# An antibody Fv against an actinomycete DUF2188 domain

The surface this antibody covers combines a helical face with neighbouring strands and loops, where exposed hydrophobic side chains lie among charged ones. It belongs to a DUF2188 domain-containing protein from Actinomycetes.

Target sequence: MPGRPDPAGTSEGPAGGAAADAPWTWRYETADGHVTGHSETFDSQSDAETWLGTEFEDLLEHGVDKVTLLEGERVAYGMSLHES

Starting Fv: VH: QVQLQESGAELMKPGASVKLSCKTSGYTFTEYFIEWLKQRPGHGLEWVGEIIPENGYTKYNEKFKGRATFTADTSSNMAYMQLSSLTTEDSAIYYCARAEIDSIRGMDYWGQGTSVTVSS VL: DIVMTQSPSSLSVSAGEKVTLSCKSSQSLLLFVKNVNFLAWYQQKPGQAPKLLIYGASTRYSGVPDRFTGSGSGTDFTLTISSVQAEDLAVYYCQNYHDTPYTFGAGTKLELK

Predicted complex (target, then binder):
């Protein structure tokens, strides 16, 4: 059930600040930094975070070790899905 | 040793632009946000915004959007903030700080601050 | 914007006393997945830049003495100094770093009698 974002991003380039149309997504990564996919899009940071709370175990089972929260292409933060 | 060294004090007139610099050393510049903050007596700390030096992506506090511009030069480990259309309310100490991109931590190293005074 | 409300605005205590500083956010700062709050505490001594004390509401930054304890979750947070030292004279700020713009409380000024 993982989201699959479009391969071509639509985010603003450097120095651009237009966030009104920038979707929130999770980028999926392995421990060695290989990107394995993206979630579906969300309208808000809160929605993305709530979604992750229900899906993180499935992501772990499918080999996702780390996720990075994106607003368009801007990184908000990254974190390991493994226990701290 | 991690250091963020900020440029010297600035005396400016209303309507002018100022460009502040933040020279970093002792760490991998591209692994951290550079955060910009404003502090005025009686108004506490305000977040101006941030830049990701590796790709140049920025996020601005809406209060400063259109007047603040961040840039970074990864070849020299320098970050810059330009603030245009200055008013006396821009008189403050401005800090640069770093925050680790791939974690959920705060701003762990700060520059010493740059005093900007705007007066006619 | 998330509003951060600190109390008291100032207090004056004797060395060795325990003090408790309050910080409340207008929205929850809790990340459910990791049970981590996007809440930091900073100490700013006169004439100096702020220094990070606590992140994640309760994790002490490297080199911070264990007399500093962060606690709380969601919207209510506390910084406790178990035995105030002379060098703890400072303004203490809490900070939201979850939603942009990141926002700070107005600060609590700690003075020693």
């Amino acid at each position: 059930m993982p989201g699959r974002p479009d391969p071509a991003g639509t985010s603003e380039g450097p120095a651009g600040g237009a966030a009104a149309d920038a979707p929130w997504t999770w980028r999926y990564e392995t421990a060695d930094g290989h990107v394995t996919g993206h979630s579906e899009t969300f309208d808000s940071q809160s929605d993305a975070e709530t979604w992750l709370g229900t899906e993180f175990e499935d992501l772990l089972e499918h080999g996702v070790d780390k996720v990075t929260l994106l607003e368009g292409e801007r990184v908000a933060y990254g974190m390991s899905l493994h226990e701290s | 040793q991690v250091q963020l060294q900020e440029s010297g004090a600035e005396l400016m007139k209303p309507g002018a632009s100022v460009k502040l610099s933040c020279k970093t050393s002792g760490y991998t510049f591209t692994e951290y946000f550079i955060e910009w903050l404003k502090q005025r007596p009686g108004h506490g700390l305000e977040w101006v915004g941030e830049i990701i030096p590796e790709n140049g992506y920025t996020k601005y506090n809406e209060k400063f959007k259109g007047r603040a511009t961040f840039t970074a030069d990864t070849s020299s480990n320098m970050a810059y903030m330009q603030l245009s259309s200055l008013t006396t309310e821009d008189s403050a100490i401005y800090y640069c700080a770093r925050a680790e991109i791939d974690s959920i931590r705060g701003m762990d190293y700060w520059g010493q601050g740059t005093s900007v005074t705007v007066s006619s | 914007d998330i509003v951060m409300t600190q109390s008291p605005s100032s207090l004056s205590v004797s060395a060795g006393e325990k003090v408790t500083l309050s910080c409340k956010s207008s929205q929850s700062l809790l990340l459910f997945v990791k049970n981590v709050n996007f809440l930091a505490w900073y100490q700013q001594k006169p004439g100096q830049a702020p220094k990070l004390l606590i992140y994640g509401a309760s994790t002490r930054y490297s080199g911070v003495p264990d007399r500093f304890t962060g606690s709380g979750s969601g919207t209510d947070f506390t910084l406790t100094i178990s035995s105030v030292q002379a060098e703890d004279l400072a303004v203490y700020y809490c900070q939201n770093y979850h939603d942009t713009p990141y926002t700070f409380g107005a600060g609590t000024k700690l003075e020693l009698k």

All structures and binding outcomes here come from computation, not experiment. H: and L: mark the binder's heavy and light chains, numbered sequentially rather than by an antibody scheme; unprefixed residues are the target's. Each round is compared with the reference, the best design so far.

## Round 1: L:L31K

L:L31, in CDR-L1, rests against E49 and M79. Replacing it with lysine is predicted to destabilize the complex severely, and no reliable pose emerges. Lysine might seem a natural partner for E49, but it probably costs too much to put a charge where leucine covers a methionine.

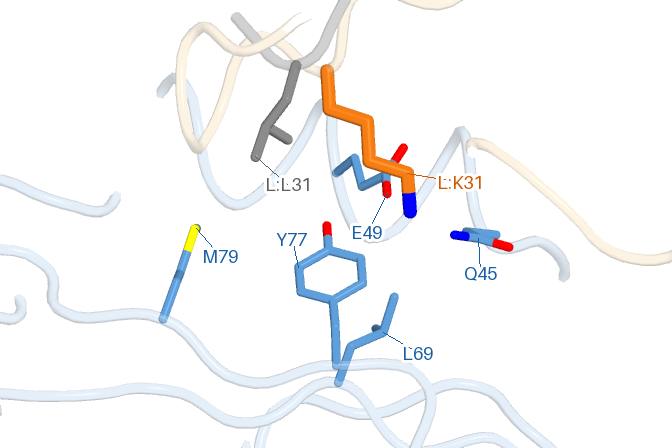
L:L31K overlaid on the reference pose near E49, Y77 and M79, with the old side chain gray, the new one orange and target residues blue. Each close-up shows one of several predicted models, with close polar atoms joined by dashes; the description keeps to bonds found in a majority of the models.

## Round 2: H:D102L and L:F38M

H:D102, in CDR-H3, forms a salt bridge with K66, while L:F38, in CDR-L1, lies against Y77. Changing both brings a large predicted loss, with no trustworthy pose. Leucine cannot pair with the lysine's charge and methionine has no aromatic ring, so either could be responsible.

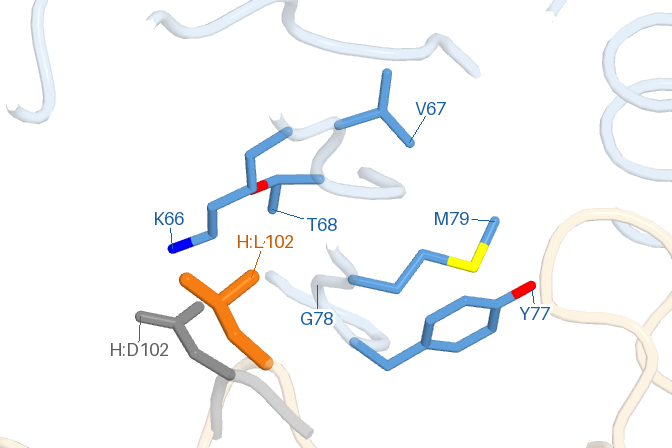
H:D102L overlaid on the reference pose near K66, T68 and G78.

## Round 3: H:Y57K and L:Y61Q

In CDR-H2, H:Y57 touches and hydrogen-bonds to E73; L:Y61, in CDR-L2, has no lasting target contact. The pair is predicted to be helpful and enters the reference. H:K57 still lies against E73 and now forms a salt bridge, while L:Q61 stays out of contact. Charge complementarity is the likelier explanation, though the changes are not separated.

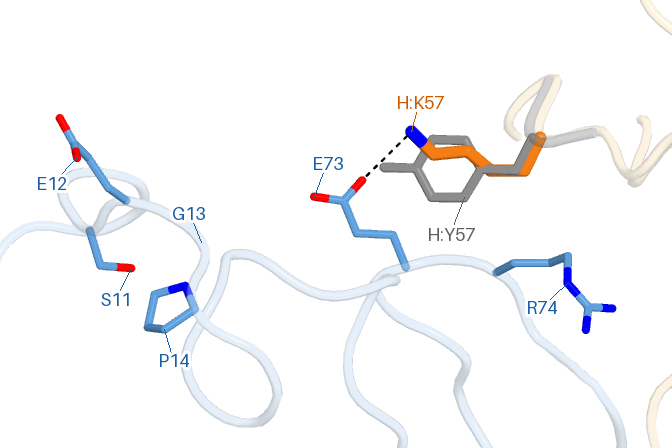
H:Y57K with E73 and R74.

## Round 4: H:I52T and H:I104L

H:I52, in CDR-H2, sits against V75, and H:I104, in CDR-H3, against M79. Together the changes are predicted to stabilize the complex, and both are kept. H:T52 only grazes V75, but H:L104 reaches Y77 as well as M79, and H:K57 adds contact with R74. Better coverage of the hydrophobic strand may outweigh the looser fit at V75.

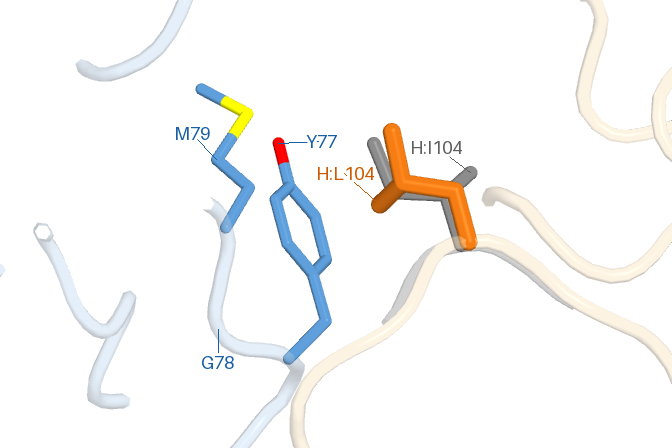
H:I104L beside Y77, G78 and M79.

## Round 5: H:D102L and L:F38L

The K66 partner H:D102 and the Y77 neighbour L:F38 both become leucine. The predicted loss is large, and the pose is again uncertain. Removal of the aspartate is shared with round 2, which casts suspicion on the missing salt bridge, although both rounds also remove the phenylalanine.

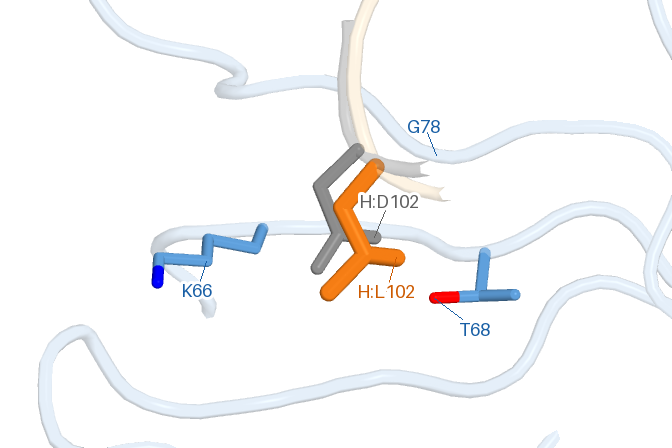
H:D102L near K66, T68 and G78.

## Round 6: H:E31K, H:K57L, H:L104I and L:Q61Y

H:K57 pairs with E73 and touches R74, and H:L104 covers Y77 and M79. Neither H:E31, in CDR-H1, nor L:Q61 engages the target. The set is predicted to be harmless but offers no gain, so the reference stands.

H:L57 touches E73 and R74 without a salt bridge, H:I104 covers both Y77 and M79, and H:I101 gains contact with V75. The other positions remain out of contact. Packing can apparently substitute for the E73 charge pair in this setting, and reaching Y77 does not require leucine.

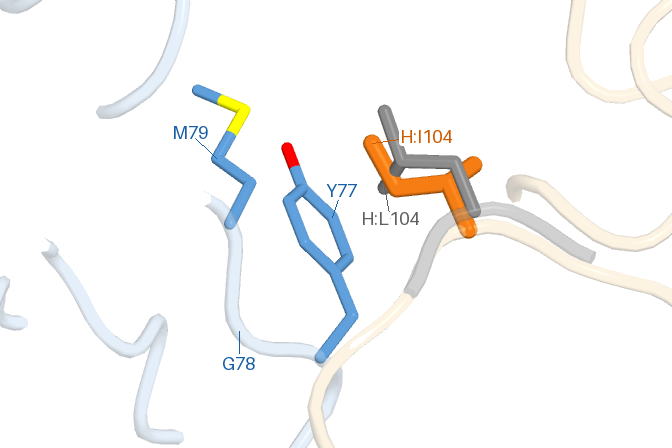
H:L104I beside Y77, G78 and M79.

## Round 7: H:F33H, H:K59H, L:F38I and L:D99E

H:F33, in CDR-H1, leans on V75. H:K59, in CDR-H2, bridges to E71 while lying against the like-charged R74. L:F38 touches Y77, and L:D99, in CDR-L3, brushes Q45. The combination is predicted to be harmful.

H:H33 keeps V75 and hydrogen-bonds to the A76 backbone, L:F32 reaches G53, and L:E99 still only brushes Q45. However, H:H59 retains R74 without the E71 bridge, L:I38 leaves Y77, L:L31 leaves M79, and L:H98 loses a hydrogen bond to Q45. These losses plausibly outweigh the additions and any relief of repulsion.

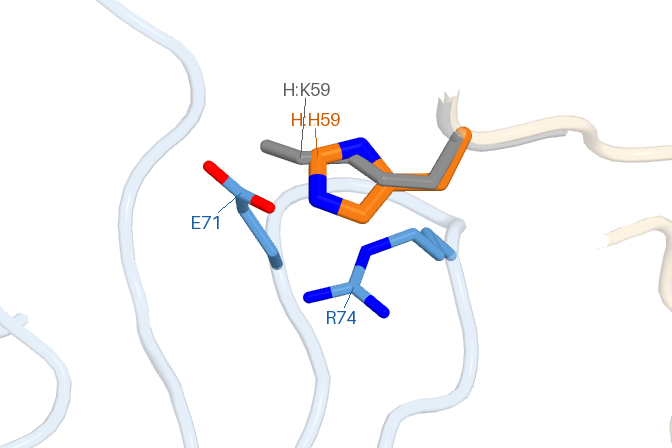
H:K59H with E71 and R74.

## Round 8: H:T52D, H:L104M, L:V33F and L:H98R

H:T52 grazes V75 and H:L104 covers Y77 and M79. On the helix, L:V33 of CDR-L1 meets G53 and F56, while L:H98 of CDR-L3 hydrogen-bonds to Q45 and E49. These changes are predicted to destabilize the complex greatly, leaving no dependable pose. A charge beside V75 or extra bulk against the helix could each be costly, but the cause is unresolved.

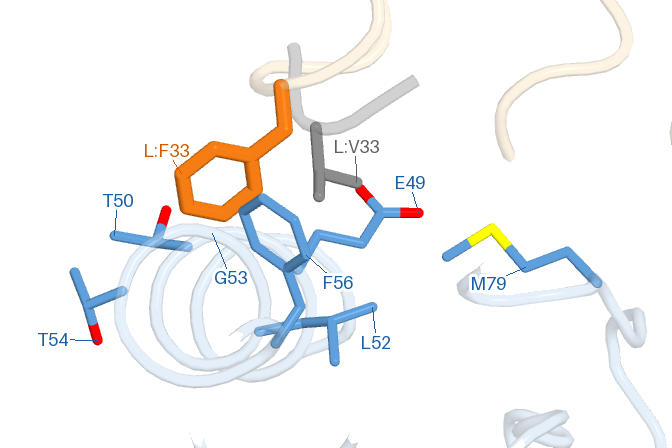
L:V33F overlaid on the reference pose near L52, G53, F56 and M79.

## Round 9: L:D99I

L:D99 makes only glancing contact with Q45. Isoleucine here gives a predicted gain and is carried forward. It lightly touches Q45 and S46, while L:H98 gives up a hydrogen bond to Q45. These contacts explain little; removing a negative charge near an acidic helix may be what helps.

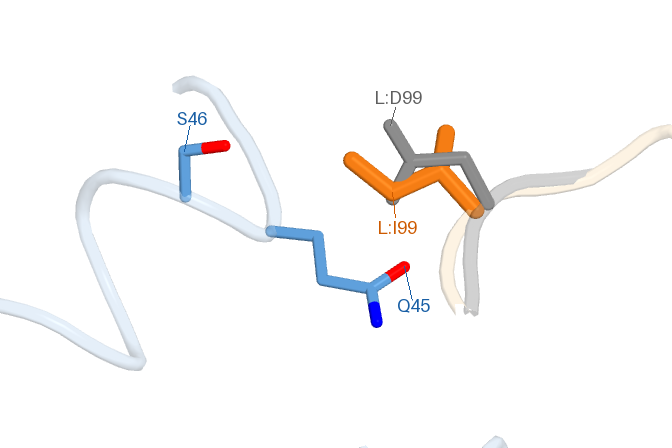
L:D99I beside Q45 and S46.

## Round 10: H:F33Y and H:K57Y

H:F33 now rests on V75 and A76, and H:K57 bridges to E73 and touches R74. Tyrosine at both positions is predicted to be very harmful.

The pose shifts. H:Y33 trades its packing for a hydrogen bond to the V75 backbone, and H:Y57 merely touches E73. H:I101 loses its backbone hydrogen bond with G78, and H:L104 leaves M79. New contacts form (H:I101 with V75, H:D102 with the G78 backbone, L:L31 with Y77) but evidently do not compensate. The added hydroxyl at H:33 may pull the binder out of register with the strand.

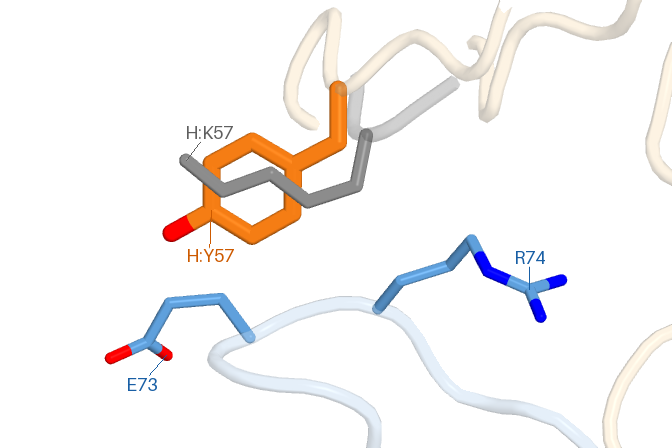
H:K57Y with E73 and R74.

## Round 11: H:F33Y, H:K57Y, H:L104M and L:K34G

The same tyrosines replace the partners of V75 and E73. Also changed are H:L104, over Y77 and M79, and L:K34 of CDR-L1, which lies on M79 and hydrogen-bonds to the S80 and H82 backbone. The result is a clear predicted loss, though smaller than in round 10.

The tyrosines behave as before, with the same new contacts nearby and the H:I101 bond to G78 again missing. H:M104 holds Y77 and M79, L:G34 scarcely reaches M79, and L:V33 leaves G53. Keeping M79 covered from CDR-H3 may soften the damage, and the separate cost of losing L:K34 is unknown.

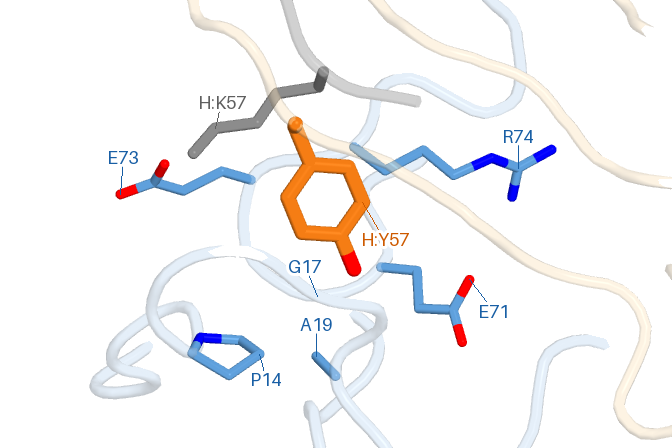
H:K57Y near E71, E73 and R74.

## Round 12: H:R105E, L:F32P, L:V36L and L:F38M

L:F38 touches Y77, whereas H:R105 in CDR-H3 and L:F32 and L:V36 in CDR-L1 have no persistent target contact. This set is predicted to stabilize the complex and becomes the reference.

None of the new side chains steadily touches the target. Instead, L:L31 gains Y77, L:V33 gains M79 and H:D102 settles against G78, suggesting an indirect effect on loop shape. That L:F38M is accommodated here points further toward H:D102L as the problem in round 2.

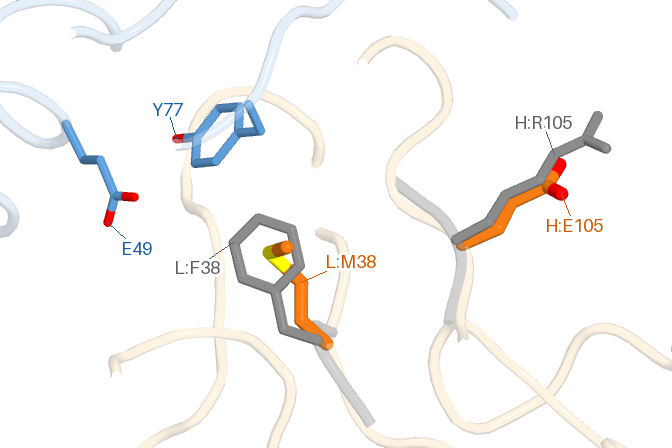
L:F38M and H:R105E with E49 and Y77.

## Round 13: H:F33E and H:E50Q

H:F33 covers V75, and H:E50, in CDR-H2, forms a salt bridge with R74. A large predicted loss follows, with no credible pose. The pair puts a charge against a valine and removes the arginine's counter-charge; both are plausible penalties.

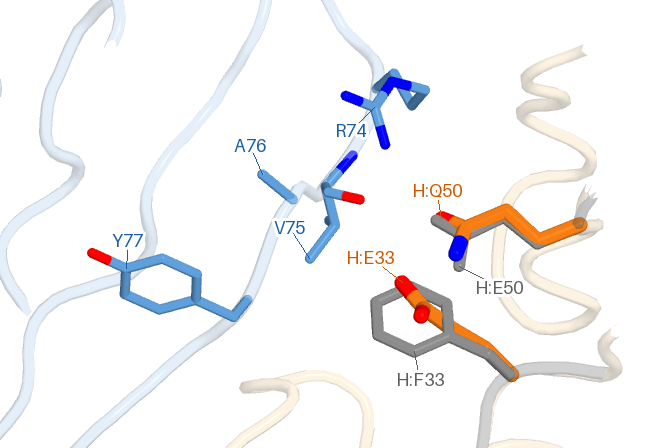
H:F33E and H:E50Q overlaid on the reference pose near R74, V75 and A76.

## Round 14: H:K57D and L:V33Y

H:K57 pairs with E73 and touches R74, while L:V33 nestles among L52, G53, F56 and M79. The changes are predicted to destabilize the complex.

H:D57 keeps only R74, probably repelled by E73. L:Y33 gives up G53 but reaches L81 and hydrogen-bonds to its backbone, while L:K34 loses its bond to H82. The larger ring seems to trade contacts as much as add them.

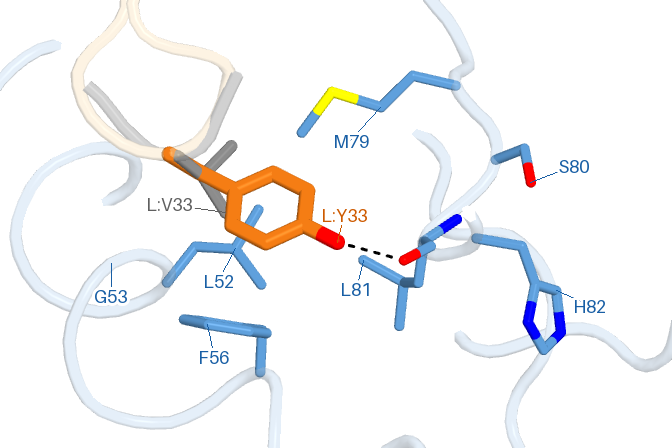
L:V33Y among L52, G53, F56, M79 and L81.

## Round 15: H:K57Y, H:L104I, L:L36V and L:I99D

These positions all revert to their starting residues. H:K57 engages E73 and R74, H:L104 covers Y77 and M79, L:I99 now rests on Q45, and L:L36 has no steady contact. The predicted loss is large, and the binder cannot be placed with confidence. Undoing parts of several gains may add up, and the isolated result in round 9 makes L:I99D a likely contributor.

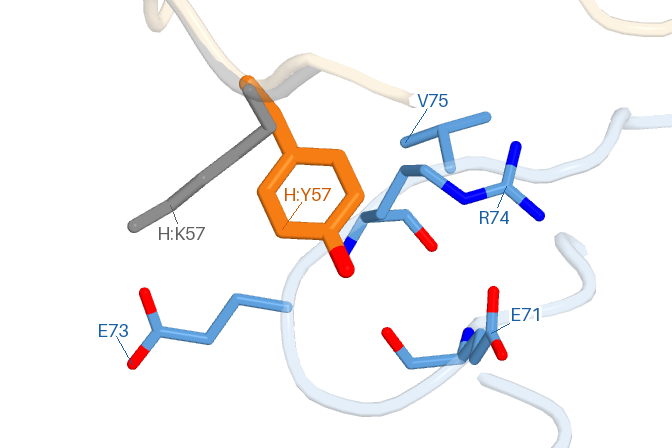
H:K57Y overlaid on the reference pose near E71, E73 and R74.

## The resulting design

The best design is the one from round 12, with a confidently modelled interface and a large predicted gain over the start. It carries H:I52T, H:Y57K, H:I104L, H:R105E, L:F32P, L:V36L, L:F38M, L:Y61Q and L:D99I.

Final Fv: VH: QVQLQESGAELMKPGASVKLSCKTSGYTFTEYFIEWLKQRPGHGLEWVGEITPENGKTKYNEKFKGRATFTADTSSNMAYMQLSSLTTEDSAIYYCARAEIDSLEGMDYWGQGTSVTVSS VL: DIVMTQSPSSLSVSAGEKVTLSCKSSQSLLLPVKNLNMLAWYQQKPGQAPKLLIYGASTRQSGVPDRFTGSGSGTDFTLTISSVQAEDLAVYYCQNYHITPYTFGAGTKLELK

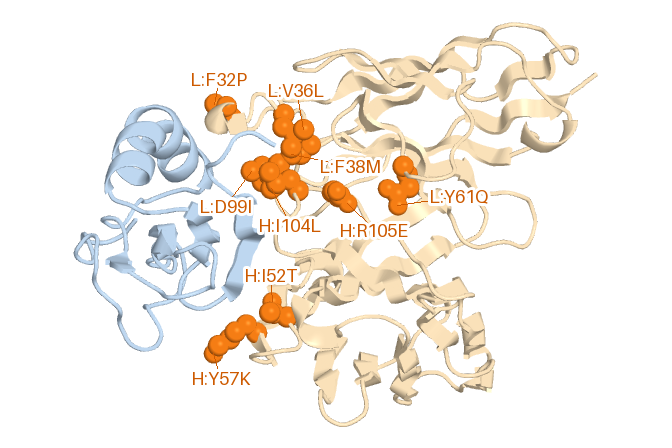
The final complex, with the target pale blue, the binder pale orange and side chains that differ from the start as orange spheres.

## What this target wants

The predictions favor aliphatic side chains over Y77 and M79 and the adjoining helix: leucine at L:31, valine at L:33, and leucine or perhaps isoleucine at H:104. Phenylalanine at H:33 covers V75, and the H:I101 backbone pairs with G78.

Around this core they favor matched charges: H:D102 for K66, H:E50 for R74, H:K59 for E71 and H:K57 for E73, although leucine appears tolerable at H:57. L:H98 hydrogen-bonds to Q45 and E49, L:K34 to the S80 and H82 backbone, and L:99 does better with isoleucine than aspartate.

The clearest thing to avoid is lysine at L:31. Designs that remove the H:D102 or H:E50 charge, put polar residues at H:33 or aromatics at L:33, or give H:57 an aspartate or its original tyrosine also fare worse in prediction, though always alongside other changes.